Mutating a minibinder against a VRR-NUC domain-containing protein

The target is a VRR-NUC domain-containing protein from Lactobacillales.

Target sequence: MKLSEGEFQKKVIKYLKDNDVWFVKYWGGSKFTKEGVPDILACINGEFHGIELKSDGTSYNETVLQARSLAGINANGGSGYVLRPTKTPNPKHPEFDYYCLNFKQWKERWFE

Starting binder: MSAEEEFRIIAQLPPEEARRARRELARRAGRSRDLEERDHSAILLIGLIVFAEVPDMEEKLRRFREVERRLRASQ

Every structure and outcome here comes from prediction, not measurement.

Q: The starting binder is the first reference. What does G to L at position 30 do?

A: The variant ranks far worse. Binder G30, in helix 2, only grazes target C43, and with leucine there is no reliable model of the complex. The site probably lacks room for a bulky side chain.

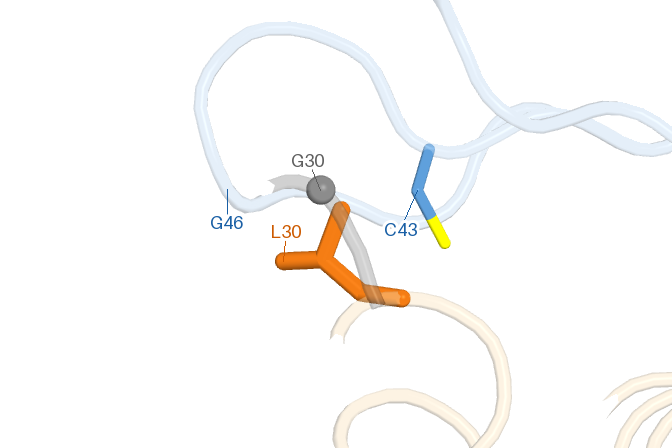
G to L at position 30, with the old residue gray, the new one orange, and target C43 and G46 blue. Each close-up shows one of several predicted models, with close polar atoms joined by dashes; some don't hold up in repeat predictions, and the text doesn't count them.

Q: What about A to G at position 29 with A to I at position 42?

A: Predicted affinity decreases sharply. Binder A29 in helix 2 rests against target C43, and binder A42 in helix 3 against target W22, but the variant cannot be placed with confidence. Glycine may loosen its helix, or isoleucine may crowd the tryptophan.

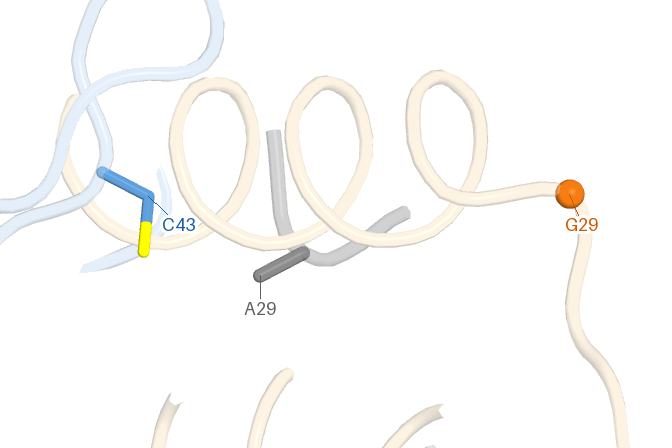
A to G at position 29 near target C43, overlaid on the reference pose.

Q: How does A to V at position 29 fare alongside V to L at position 67?

A: The pair ranks better and becomes the reference. The pose shifts, and position 29 trades target C43 for F48, while binder L67 in helix 4 keeps target F32 and adds V37. Both larger side chains may fill hydrophobic space, but the trial does not separate their effects.

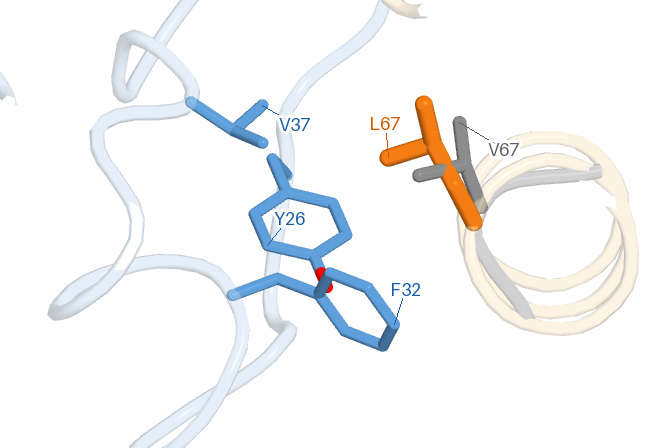
V to L at position 67 near target Y26, F32 and V37, with the old binder overlaid on the new pose.

Q: What follows from R to M at position 70, in helix 4?

A: This is a poorer predicted binder. Arginine lies against target Y26 and F32, whereas methionine keeps only F32. Arginine's flat, charged tip may suit these aromatic rings better.

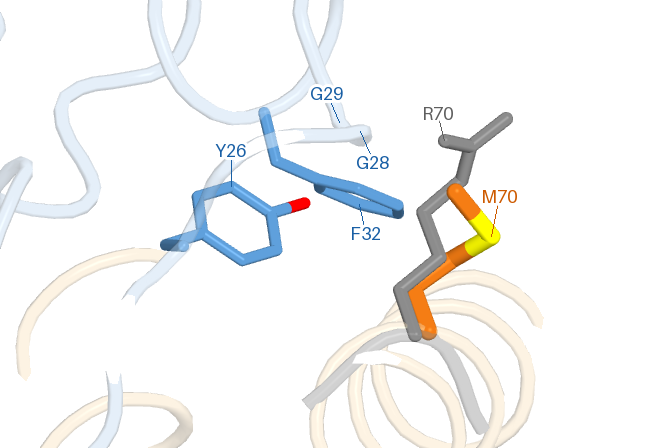
R to M at position 70 near target Y26 and F32.

Q: What happens with V to A at position 29 plus I to V at position 49?

A: Predicted affinity decreases. Alanine still reaches target F48, but position 49 in helix 3 loses target I73, keeping S69 and G72. Thinner hydrophobic packing is a plausible cause, though either mutation could be responsible.

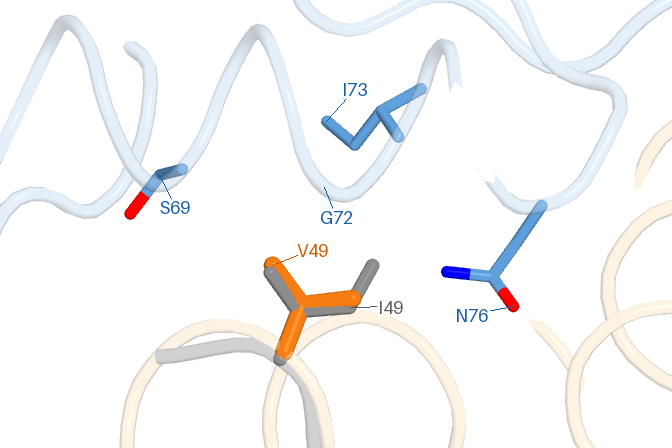
I to V at position 49 near target S69, G72 and I73.

Q: And V to F at position 29 with I to E at position 49?

A: The variant ranks far worse, and its placement is uncertain. Phenylalanine may overfill the space beside target F48, while glutamate puts a charge where isoleucine meets target S69, G72 and I73. Either could upset the fit.

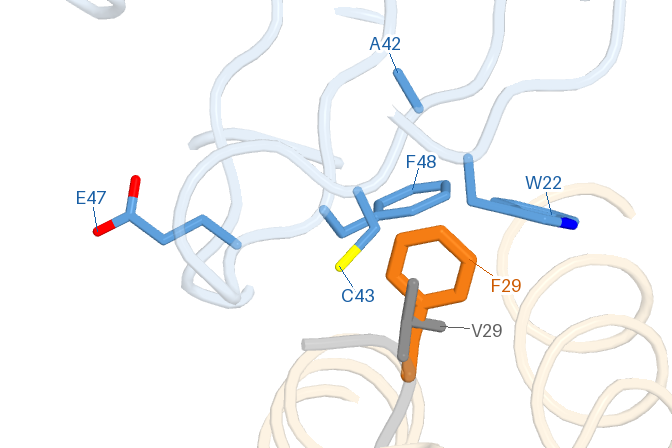
V to F at position 29 near target W22, C43 and F48.

Q: What comes of L to S at position 45 with E to M at position 66?

A: Together they are predicted to destabilize the complex greatly. Binder L45 in helix 3 contacts target F48, and binder E66 in helix 4 contacts target F32. The variant gives no dependable pose. Small, polar serine may leave F48 uncovered, but its effect is not isolated.

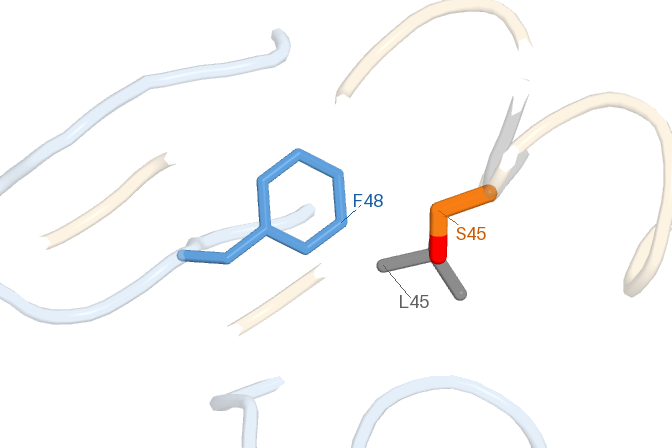
L to S at position 45 near target F48, overlaid on the reference pose.

Q: How does V to L at position 29 do alone?

A: It ranks far worse. Leucine adds target W22 and C43 to valine's contact with F48, but binder R38, V50 and L67 each lose a contact. The longer side chain may wedge the surfaces out of alignment.

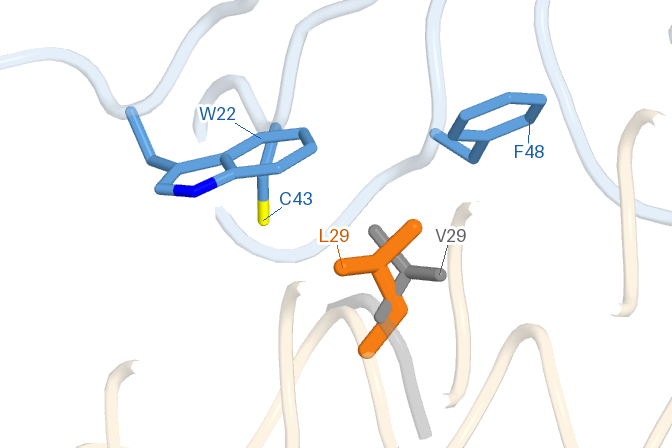
V to L at position 29 near target W22, C43 and F48.

Q: What is the effect of L to F at position 45?

A: Predicted affinity increases, and F45 joins the reference. Leucine reaches only target F48, whereas phenylalanine also meets I73 and N76. Its broad ring appears to bridge the target's strand and helix.

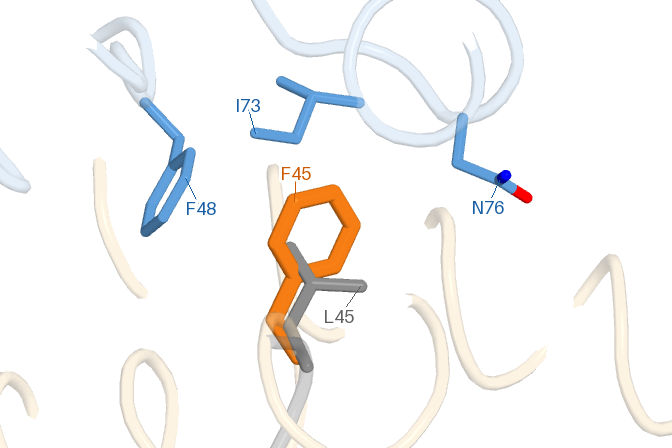
L to F at position 45 near target F48, I73 and N76.

Q: What about R to Y at position 38 with I to L at position 49, both in helix 3?

A: This is a much poorer predicted binder. Position 38 loses its hold on target W22 and C43, and position 49 leaves target S69, G72 and I73 for F48. Leucine is isoleucine's size but branches differently, which may matter here.

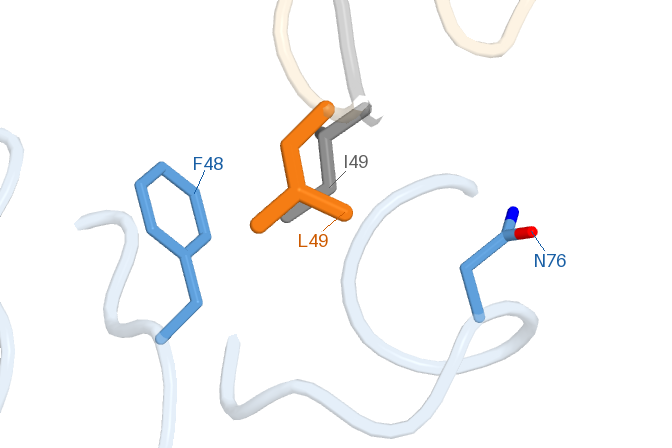
I to L at position 49 near target F48 and N76, with the old binder overlaid on the new pose.

Q: What does R to Y at position 38 do by itself?

A: It ranks worse. Tyrosine keeps target W22 and C43, adds F23, and hydrogen bonds to the target backbone at L41 and A42. However, the binder's D39 and A42 lose target W22, so the ring may displace its neighbours. The milder decline suggests that L49 contributes to the previous result.

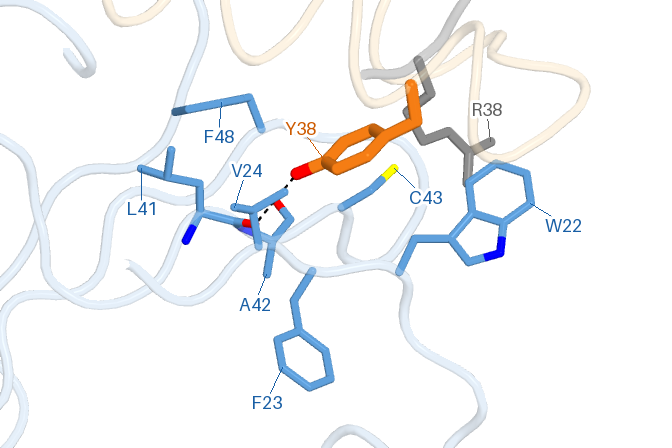
R to Y at position 38 near target W22, F23, L41, A42 and C43.

Q: How does L to F at position 35 fare with V to I at position 50, also in helix 3?

A: Predicted affinity decreases steeply. Either residue at 35 merely brushes target W22. Binder V50 sits against target E35 and V37, but isoleucine finds no lasting contact. That points toward position 50 without proving it responsible.

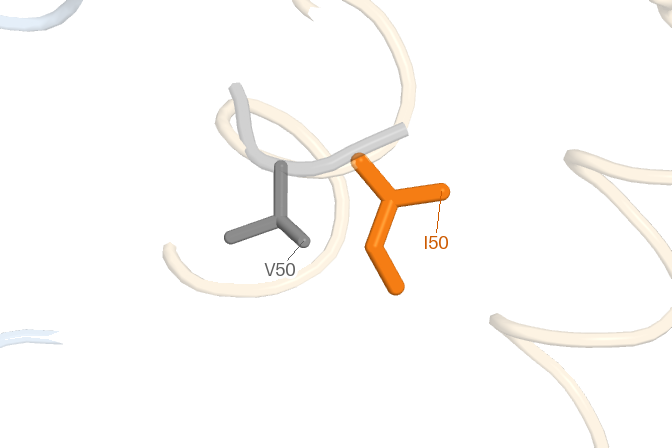
V to I at position 50, with the old binder overlaid on the new pose and no target residue close enough to draw.

Q: What happens with I to T at position 49?

A: The mutation is predicted to destabilize the complex strongly. Threonine keeps target G72 and I73 but loses S69. It branches like isoleucine yet is shorter and polar, suggesting that this patch of target helix needs fuller nonpolar cover.

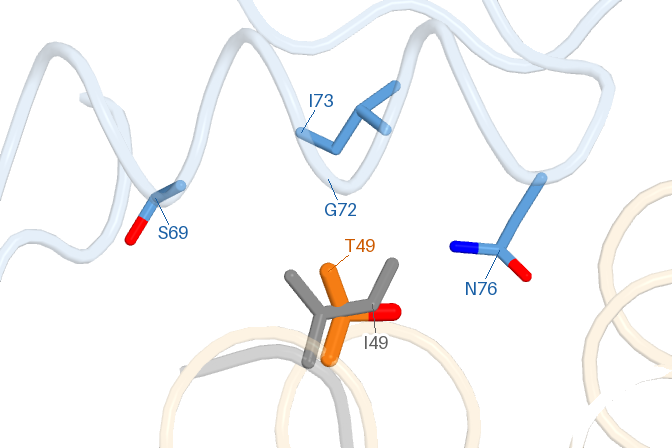
I to T at position 49 near target S69, G72 and I73.

Q: And R to M at position 38?

A: The variant ranks about the same, so the reference keeps arginine. Methionine lies against the same target residues, W22 and C43, suggesting that the positive charge is dispensable.

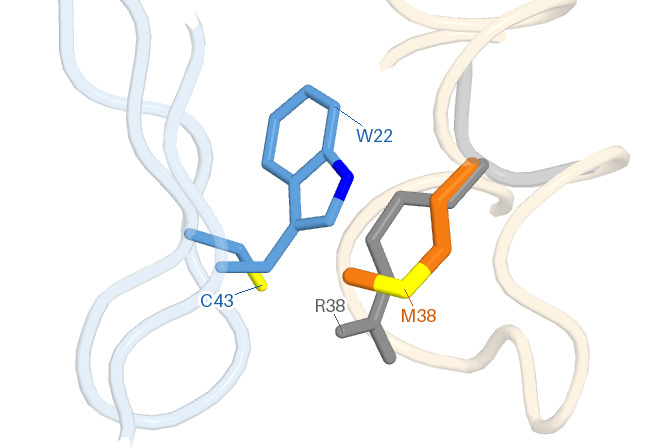
R to M at position 38 near target W22 and C43.

Q: What does D to L at position 39, next along helix 3, bring?

A: It gives a better predicted binder, which becomes the reference. Aspartate hydrogen bonds to target W22, whereas leucine packs against it. Covering the ring with a nonpolar side chain is probably worth more than that bond, since pulling a charged group from water is costly.

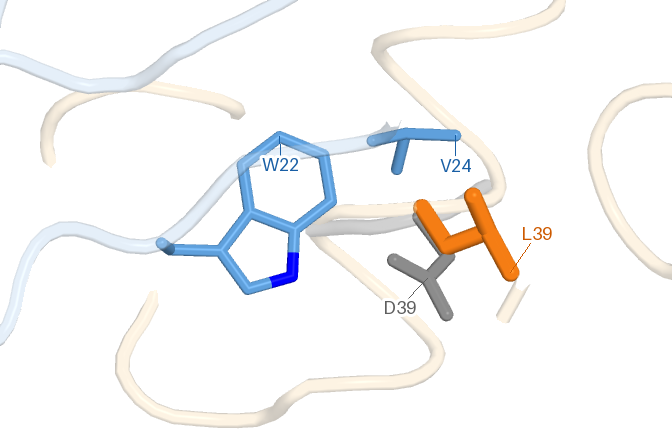
D to L at position 39 near target W22 and V24.

Q: What follows from L to S at position 67?

A: Predicted affinity is essentially unchanged, and leucine stays. Leucine rests on target Y26 and V37, which serine hardly reaches, so this packing seems to add little in the current reference.

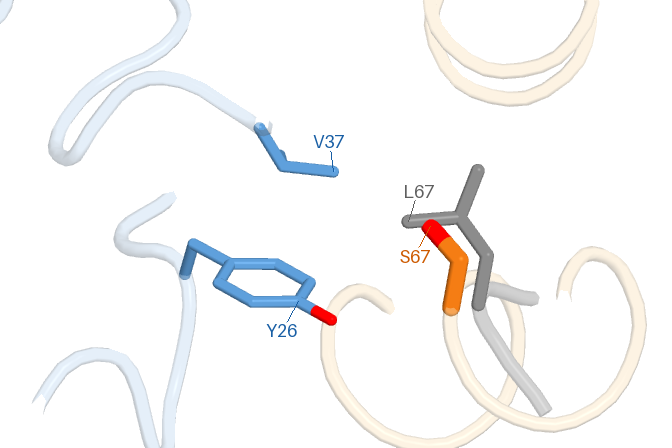
L to S at position 67 near target Y26 and V37.

Q: How about R to V at position 38?

A: It ranks roughly level with the reference and is not kept. Valine holds target W22 but loses C43, and binder V50 loses its backbone hydrogen bond to target R68. Neither lost contact appears essential.

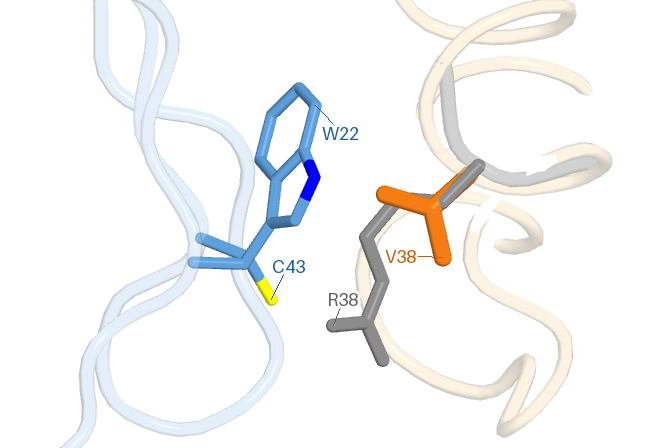
R to V at position 38 near target W22 and C43.

Q: What is the effect of A to Y at position 26, in helix 2?

A: Predicted affinity decreases greatly. Alanine only skims target F48, N76 and G77. Tyrosine presses on target E47, F48, G77 and G78, hydrogen bonding to E47 and the G77 backbone. These added contacts do not explain the decline, though crowding might.

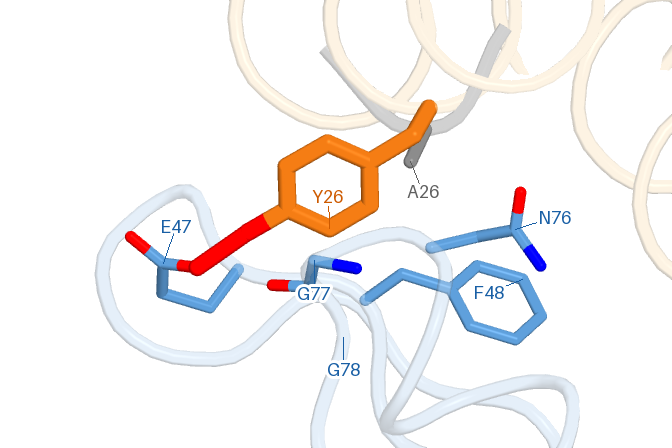
A to Y at position 26 near target E47, F48, G77 and G78.

Q: What happens with A to S at position 42?

A: The ranking barely moves, and the reference stands. Serine retains alanine's contact with target W22 and adds F48, so a small polar side chain seems to be tolerated.

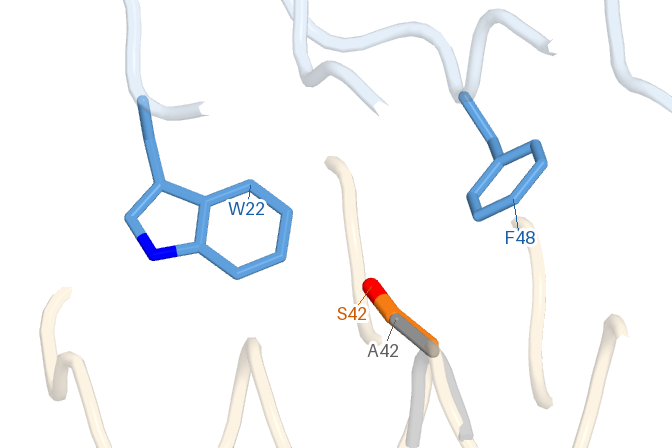
A to S at position 42 near target W22 and F48.

The best design overall ranks far better than the start. It carries A to V at position 29, D to L at position 39, L to F at position 45 and V to L at position 67.

Final binder: MSAEEEFRIIAQLPPEEARRARRELARRVGRSRDLEERLHSAILFIGLIVFAEVPDMEEKLRRFRELERRLRASQ

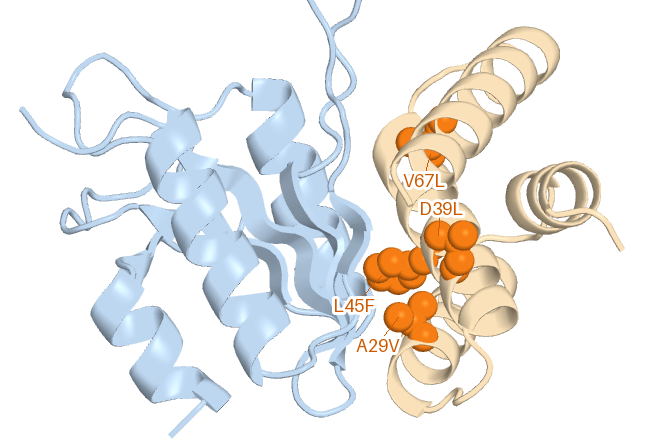
The final complex, with the target pale blue, the binder pale orange and side chains that differ from the start as orange spheres.

The predictions favor a binder whose helix 3 presents a closely fitted hydrophobic face: leucine at 39 on target W22, phenylalanine at 45 across target F48, I73 and N76, and isoleucine at 49 against target S69, G72 and I73. Around this core they favor valine at 29 beside target F48, arginine at 70 against target Y26 and, less certainly, valine at 50. Other binder positions are more forgiving: 38 accepts arginine, methionine or valine, 42 alanine or serine, and 67 leucine or serine.

The predictions disfavor bulky side chains at binder positions 26, 29 and 30, tyrosine at 38, and a shorter, polar residue at 49. Extra contacts alone are a poor guide, since several larger side chains touch more of this target and still rank worse.